Q: The target is a globin domain-containing protein from Cucujiformia.

Target sequence: MGGVWSWRGSNRTGRTDDPDPTTGLTSRDRYLIKSTWANIMESPTDNGVALLVLYFEKFPDAKGVFPFKDVPTAELSTNARFRAHCNSVIYAVASIVDSVDNIDLLVPILEKVGRSHAPRNVTNELFMQLKETMLELFGKIMKKEEVEAWKKALEVVFTVITKALADN

Starting binder sequence: MTRQERNYKKMLKVYKEFVEIFAKTSDDPEEIKEAKAELRFLEKDPDALYLGPPPPKEELLKQ

Backbone model:
């Protein structure tokens, strides 16, 4: 199998695209997540509104645990409190994305999310419905390979969050 | 300055603007009080991450 040239370092750790043993994410996966997320951060409030409006459309019962349950969904996009909240949701995901390369930072962040939502009547189902909504939105605006990277990441993210939620 | 700190400051700026708008346009003093309490909550915990509903009034007003 001798080629005209040999690829130096083809067997070295750090040059192969091995999945992270904890997250299952490859370096390619993490690159795709960060690059696609940078586009979302060009308009964080508007993208957050699109996410949560889709969430309430798909899962009307989820709206009931938010302080927006009495605002018609068609009016939410111009509601100042809702827009501020959607912006905060996007920045929460941004913190997760910023930590995606460092599991020692990522896991404690996710565990705090789980613990902090326990007293807010949040259930595993509510988080799983949010995960499904994120993947549907991303499927409308991203390429298939990019959505697959996000699917792997969000599986880990919400598994850690819901475990921490259940343990508190 | 880290990216995480810059993002927190940007997020907080949006909440401050919301509170300013809400204080000028809302007719409900309890809604204004809740919005201000939420801003104080975010200012006290820069690691607060909202991935679901915001804290309810009871949580915001504890201590």
């Amino acid at each position: 199998m001798g080629g005209v040239w040999s690829w130096r370092g083809s067997n070295r750790t750090g040059r192969t695209d091995d999945p992270d043993p904890t997250t299952g994410l490859t370096s390619r996966d993490r690159y795709l997540i960060k690059s696609t997320w940078a586009n979302i951060m060009e308009s964080p409030t508007d993208n957050g509104v699109a996410l949560l409006v889709l969430y309430f459309e798909k899962f009307p019962d989820a709206k009931g645990v938010f302080p927006f349950k009495d605002v018609p969904t068609a009016e939410l996009s111009t509601n100042a409190r809702f827009r501020a909240h959607c912006n905060s949701v996007i920045y929460a995901v941004a913190s997760i994305v910023d930590s995606v390369d460092n599991i020692d930072l990522l896991v404690p962040i996710l565990e705090k999310v789980g613990r902090s939502h326990a007293p807010r009547n949040v259930t595993n189902e509510l988080f799983m419905q949010l995960k499904e909504t994120m993947l549907e939105l991303f499927g409308k605006i991203m390429k298939k390979e990019e959505v697959e990277a996000w699917k792997k990441a969000l599986e880990v993210v919400f598994t850690v969050i819901t475990k921490a939620l259940a343990d508190n | 300055m880290t990216r995480q700190e810059r993002n927190y400051k940007k997020m907080l700026k949006v909440y401050k603007e919301f509170v300013e708008i809400f204080a000028k346009t809302s007719d409900d003093p309890e809604e204004i009080k809740e919005a201000k309490a939420e801003l104080r909550f975010l200012e006290k915990d820069p690691d607060a991450l909202y991935l679901g509903p915001p804290p309810p009034k009871e949580e915001l007003l504890k201590q």

A: However plausible, the structures and binding effects discussed here are predictions, not measurements.

Q: The first round is M11D. In the binder's first helix, M11 rests against the target's S88 and Y91. Does the edit reduce predicted affinity?

A: Yes, it reduces it sharply, and the binder cannot be placed on the target with confidence. Aspartate is short and charged, so it probably cannot replace methionine's nonpolar contact with the tyrosine ring. The starting design remains the reference, the best design so far and the one each edit builds on.

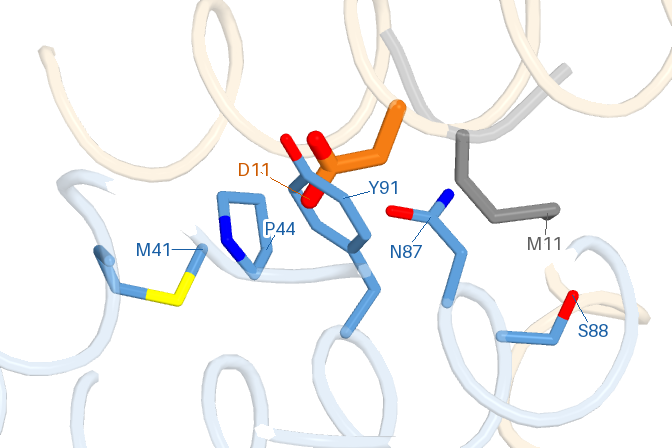
M11D laid onto the reference pose near target M41, P44, N87, S88 and Y91, with the old side chain gray, the new one orange and target residues blue. Only one of the repeated predictions is pictured each time, with dashes for its possible hydrogen bonds; only those that persist from model to model count as bonds in the text.

Q: In the binder's second helix, E38 forms a salt bridge with target R81. Is the predicted effect of E38D enhancing, neutral or detrimental?

A: Strongly detrimental. D38 keeps the bridge, but binder Y50 loses target H85, and binder L51 loses target L130 and F158. Reaching the same arginine with a shorter side chain may pull the binder's loop out of position.

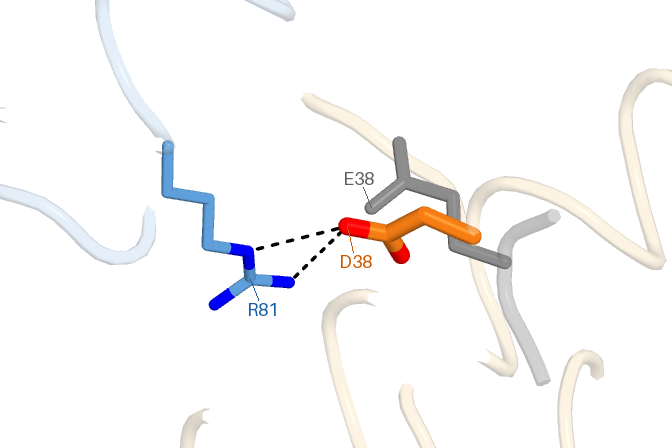
E38D beside target R81.

Q: The binder's loop residue P54 lies against target P67 and H85. If P54V is made, does binding suffer?

A: Yes, predicted binding suffers badly, and no reliable pose emerges. Valine is also nonpolar, but it lacks the ring that restrains proline's backbone, and that rigidity may help shape the loop.

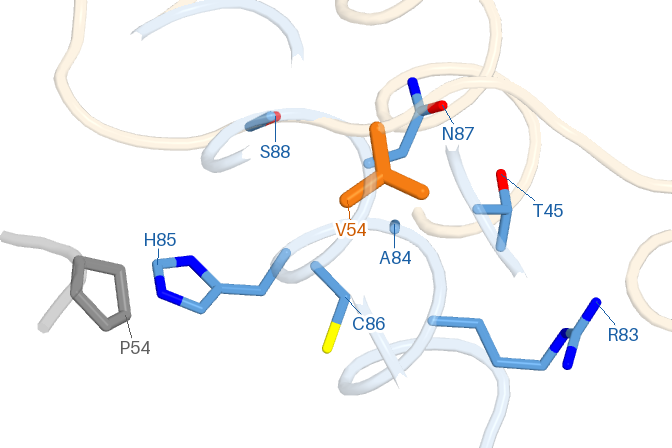
P54V laid onto the reference pose, with target T45 and R83 through S88.

Q: Also in the loop, binder D45 makes a salt bridge to target K112. Does D45N reduce affinity?

A: Yes, computed affinity falls steeply. N45 finds no lasting partner. Binder R3 gains a hydrogen bond to the backbone of target D98 and binder Q4 meets target I109, while binder N7 and F18 lose target Y91 and A80, respectively. Removing the charge is a plausible cause, though the changes reach well beyond this site.

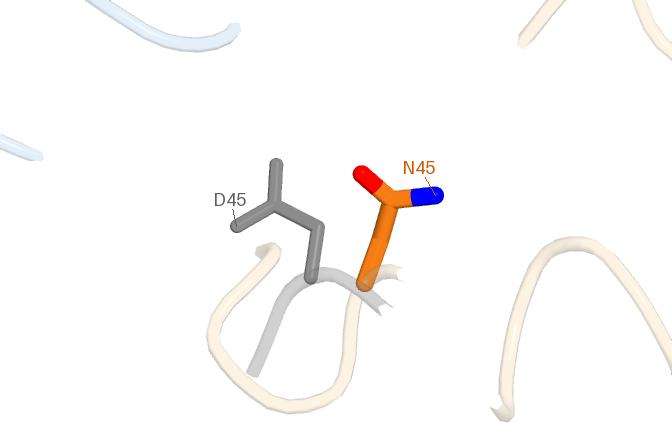
D45N with the old binder laid onto the new pose and no target residue near enough to draw.

Q: F22, in the binder's first helix, has no consistent contact with the target. How would you classify F22Y?

A: As enhancing predicted affinity, so this variant becomes the reference. Y22 settles against target A80 and R81, and binder E31 gains a salt bridge to that arginine. Binder M11 reaches target N87 and the loop rearranges, with binder D45 and D47 releasing target K112. The added hydroxyl may suit the polar surroundings of the arginine while the ring provides packing.

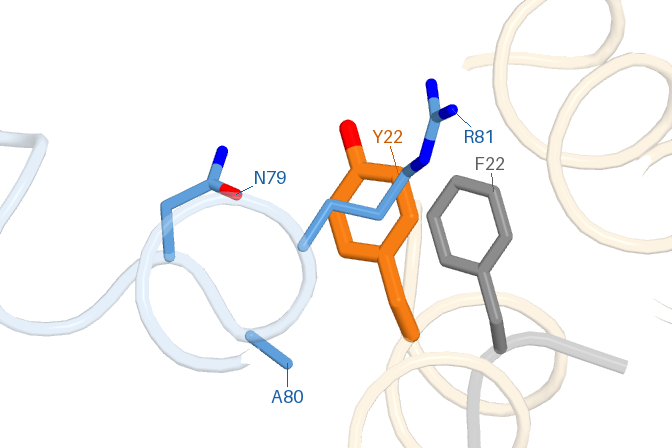
F22Y with target N79, A80 and R81.

Q: This round pairs F18A with L51K. In the first helix, binder F18 touches target T45, A80, R83 and A84. In the loop, L51 now touches target A92, I109, K112 and V113, with a backbone hydrogen bond to S116. Does binding suffer?

A: Yes, it is predicted to suffer greatly, leaving no dependable pose. Alanine removes a broad aromatic surface, and lysine brings charge to a largely nonpolar patch beside target K112. Either could be responsible.

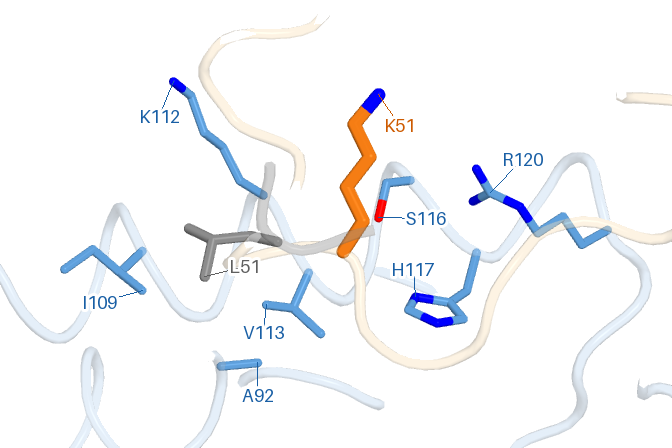
L51K among target A92, I109, K112, V113, S116, H117 and R120.

Q: In the first helix, binder N7 touches target Y91 and hydrogen-bonds to D98. Binder M11 touches target N87, S88 and Y91, with a backbone hydrogen bond to N87. Do N7I and M11H together reduce affinity?

A: Yes, by a wide margin in the prediction. The binder shifts, with I7 against target A94 and D98, and H11 against target S88 and Y91. Isoleucine's side chain cannot hydrogen-bond, and histidine is more polar and less flexible than methionine. Both may matter, but their effects cannot be separated here.

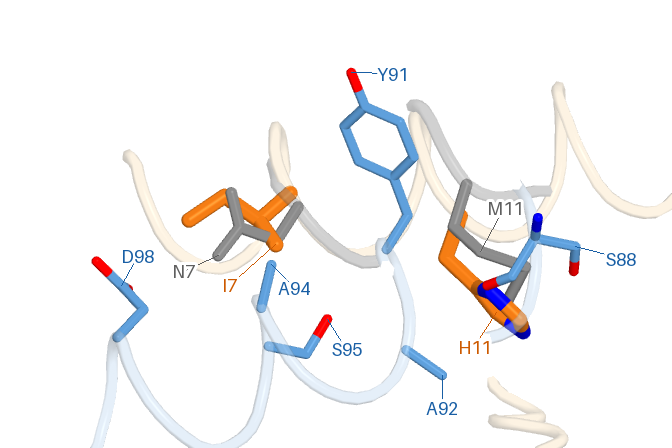
N7I and M11H, the old binder laid onto the new pose, with target S88, Y91, A94 and D98.

Q: Take N7H alone, at that same binder position beside target Y91 and D98. Is it enhancing, neutral or detrimental?

A: Heavily detrimental to modelled affinity, and the pose becomes uncertain. Histidine can form hydrogen bonds, so polarity alone seems insufficient. Asparagine's compact amide may have the reach and shape that both histidine and isoleucine lack.

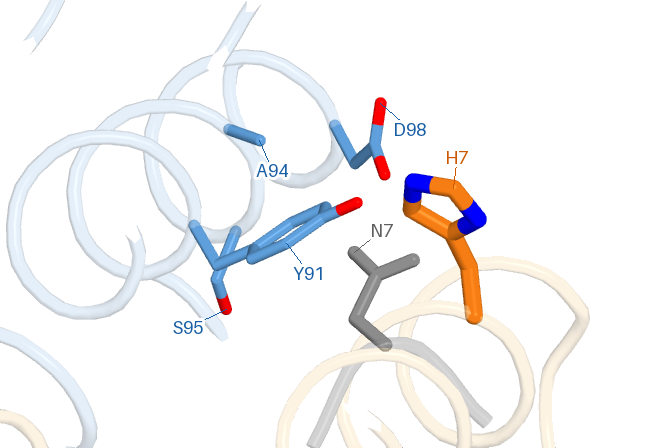
N7H near target Y91, A94, S95 and D98.

Q: Binder F18 sits on the target patch around A80 and R83, and binder L51 on the one around I109 and V113. If F18Y and L51R are made together, does binding suffer?

A: Yes, a large loss is predicted. Y18 keeps the old contacts and adds a hydrogen bond to target R83, whereas R51 only grazes target K112 and S116. The salt bridge from binder E31 to target R81 also disappears. Lost leucine packing looks the likelier cause, although neither edit is isolated.

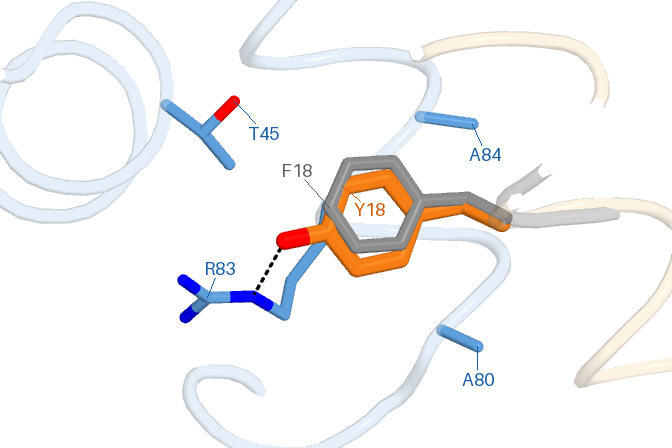
F18Y with target T45, A80, R83 and A84.

Q: Back in the second helix, binder E38 still pairs with target R81. Does E38H reduce affinity?

A: Yes, predicted affinity drops. H38 holds no steady contact, and binder M11 and Y15 lose target N87 and S88, respectively. Binder D45 regains its bridge to target K112, apparently without making up the difference. A mostly neutral histidine is probably a poor partner for arginine.

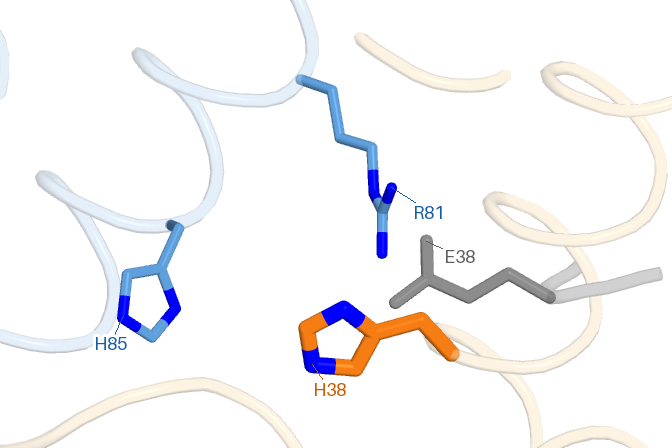
E38H with target R81 and H85.

Q: E38D returns, shortening the same partner of target R81, now in the reference carrying F22Y. How does it classify?

A: Again as strongly detrimental in the prediction. The bridge survives, but the binder moves, and its M11 and Y15 again lose target N87 and S88. Both backgrounds suggest that glutamate's length matters even when charge is preserved.

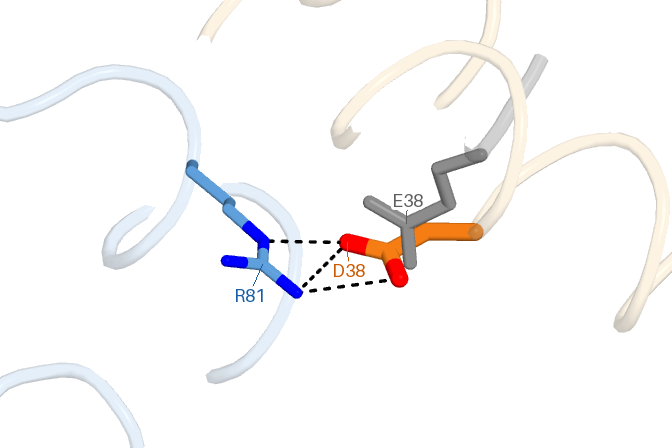
E38D and the target's R81.

Q: Early in the first helix, binder Q4 hydrogen-bonds to target S95 and S99 and touches I109. Would binding suffer with Q4F?

A: Yes, it is expected to suffer severely. F4 touches only target S95, the hydrogen bonds vanish and the pose changes. Glutamine's amide probably helps locate this end of the helix against the serines, which a phenyl ring cannot do in the same way.

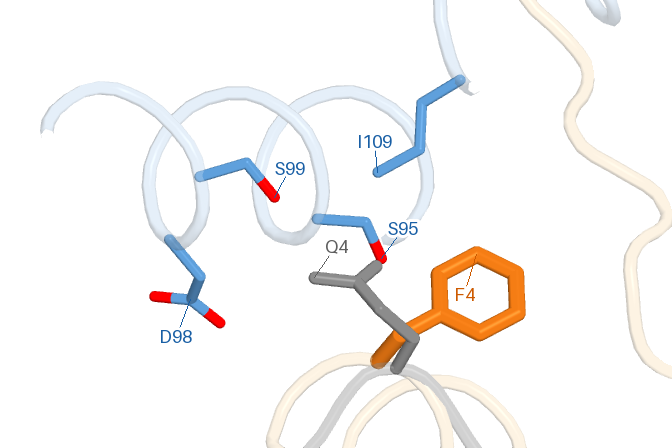
Q4F near target S95, D98, S99 and I109.

Q: Further along that helix, binder K10 lies against target Y91. Does K10L reduce affinity?

A: Yes, computed affinity is much lower, with no trustworthy pose to explain why. One possibility is that lysine lays its long carbon chain along the ring while keeping its charged tip in water, an arrangement that branched leucine cannot copy.

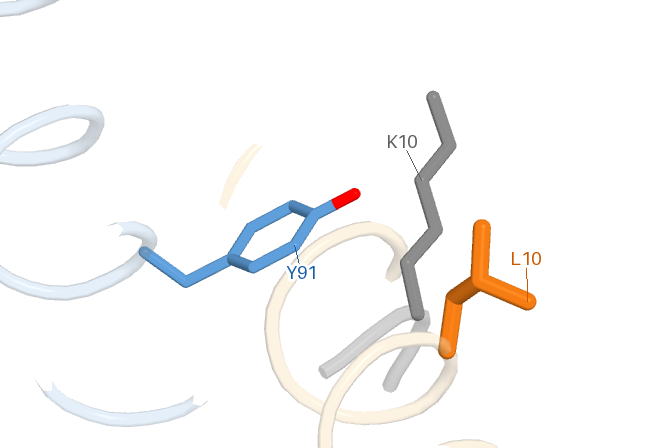
K10L laid onto the reference pose beside target Y91.

Q: Binder I21, also in the first helix, touches target A80. Is I21T enhancing, neutral or detrimental?

A: Detrimental to predicted binding. T21 no longer holds the target, the pose shifts, and binder Q4 loses its hydrogen bond to target S99. Smaller and more polar, threonine probably covers the alanine's methyl group less well.

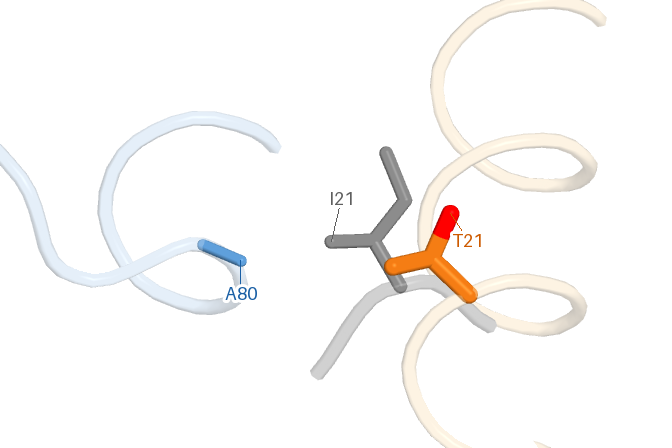
I21T beside target A80.

Q: Mid-helix, binder V14 rests on target N87. If V14L is made, does binding suffer?

A: Yes, modelled binding weakens greatly, even though L14 reaches target S88 and Y91 as well as N87. The binder repositions, and its M11 loses target N87. The extra bulk may disturb a close fit between helices, so touching more residues need not help.

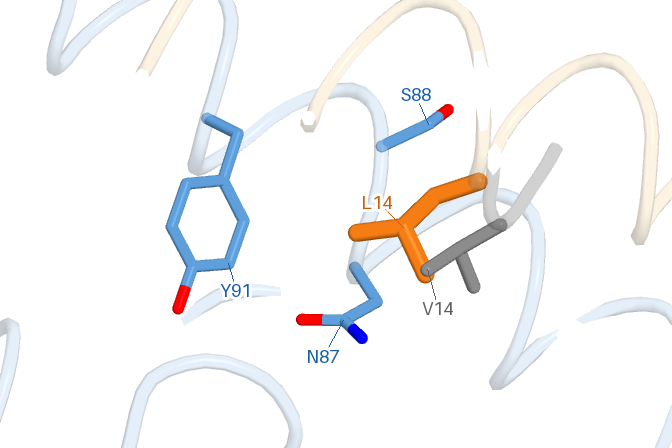
V14L, the old binder laid onto the new pose, with target N87, S88 and Y91.

Q: The binder's Y22 lies against target A80 and R81. Does Y22H reduce affinity?

A: Yes, the predicted reduction is large. H22 keeps target R81 but loses A80, and binder E31 and E34 lose their salt bridges to the arginine. Tyrosine may organize this patch by combining a larger ring than histidine's with a hydroxyl that phenylalanine lacks.

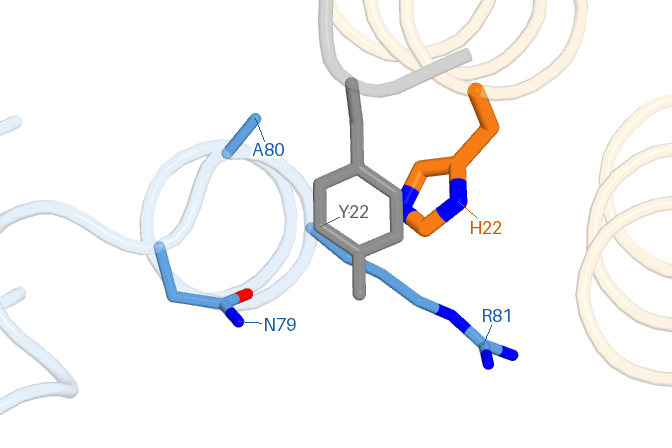
Y22H with target N79, A80 and R81.

Q: This round combines Y15I and F18Y in the first helix. Binder Y15 touches target A84 and S88, while binder F18 touches target T45, A80, R83 and A84. How would you classify the pair?

A: As enhancing predicted affinity, and both edits join F22Y in the reference. In a shifted pose, I15 touches target A84, while Y18 touches target A80, R81 and A84 and hydrogen-bonds to R81. Binder D45 recovers target K112, though binder N7 loses its bond to target D98. A smaller residue at 15 may let the helix reseat while the new hydroxyl adds a polar anchor, but neither edit can be credited alone.

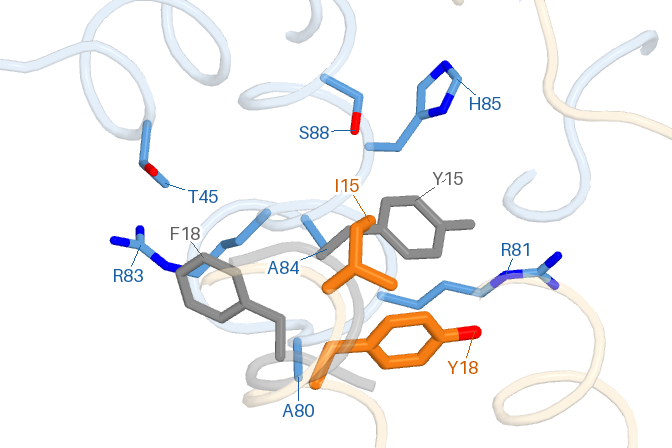
Y15I and F18Y with target T45, A80, R81, R83, A84, H85 and S88.

Q: In the loop, binder Y50 leans on target H85 and S88. Would binding suffer with Y50Q?

A: No, predicted binding actually improves, and the edit is carried into the reference. Q50 stays against target H85 and hydrogen-bonds to H85, S88 and R120. Binder N7 regains its bond to target D98, while binder Y18 gives up target R81. A flexible amide that both donates and accepts hydrogen bonds seems to suit this polar site better than a bulky ring.

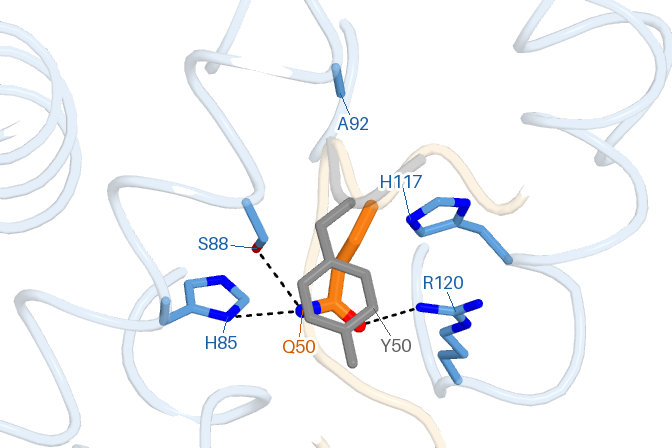
Y50Q among target H85, S88, A92, H117 and R120.

Q: In the second helix, binder A35 touches target R81, and binder E38 now hydrogen-bonds to target H85. Do A35Y and E38K together reduce affinity?

A: Yes, predicted affinity falls sharply, so the reference stands. Y35 touches target R81 and A84, and K38 still bonds to target H85, but binder I15 loses target A84, N87 and S88. Tyrosine may crowd the first helix, or lysine may be unfavorable near the arginine; the pair leaves this open.

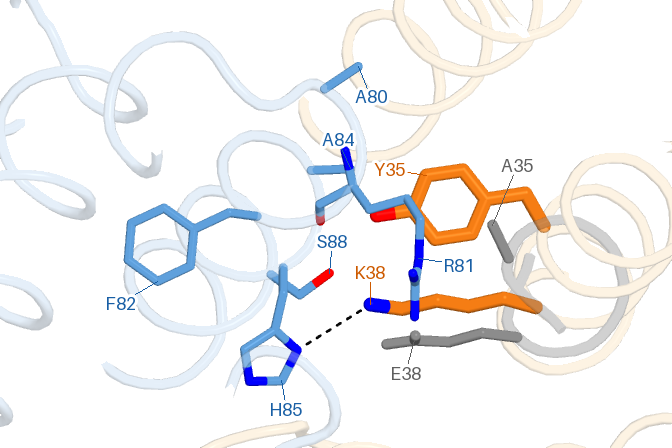
A35Y and E38K with target A80, R81, F82, A84, H85 and S88.

Q: Which design is best overall?

A: The one carrying Y15I, F18Y, F22Y and Y50Q. It is predicted to bind far better than the start, and its interface is modelled with confidence.

Its sequence is: MTRQERNYKKMLKVIKEYVEIYAKTSDDPEEIKEAKAELRFLEKDPDALQLGPPPPKEELLKQ

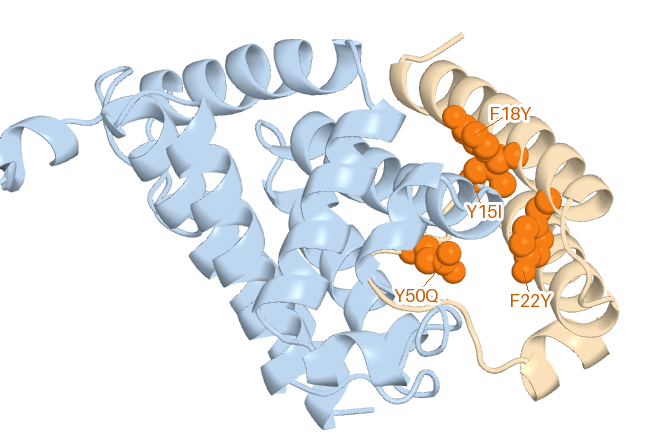
The whole final complex, with the target pale blue, the binder pale orange and side chains that differ from the start as orange spheres.

Q: What does this target want from a binder?

A: The predictions favor a helix fitted closely along target A80 to D98. At one end, they prefer binder amides at 4 and 7, with K10 and M11 against target Y91. In the middle, they favor compact nonpolar residues, V14 and I15, the latter tested only alongside Y18. Binder Y18, I21 and Y22 then cover target A80, with Y18 hydrogen-bonding to target R83. In the second helix, the favored design keeps E34 and a small A35 beside target R81, and a full-length glutamate at 38.

In the loop, they favor an acidic D45 for target K112 and a hydrogen-bonding Q50 for target H85, S88 and R120. Nonpolar binder L51 sits among target V113, F127, L130 and F158, and the binder's prolines at 53 to 56 lie along the target surface around F66, P67 and R120.

The predictions argue against charge at binder position 11 and probably 51, extra bulk at 14, threonine at 21, histidine at 7, 22 or 38, and valine in place of P54. Even conservative swaps such as E38D, D45N and V14L bring large predicted losses, so each side chain is best judged by how the whole interface fits around it.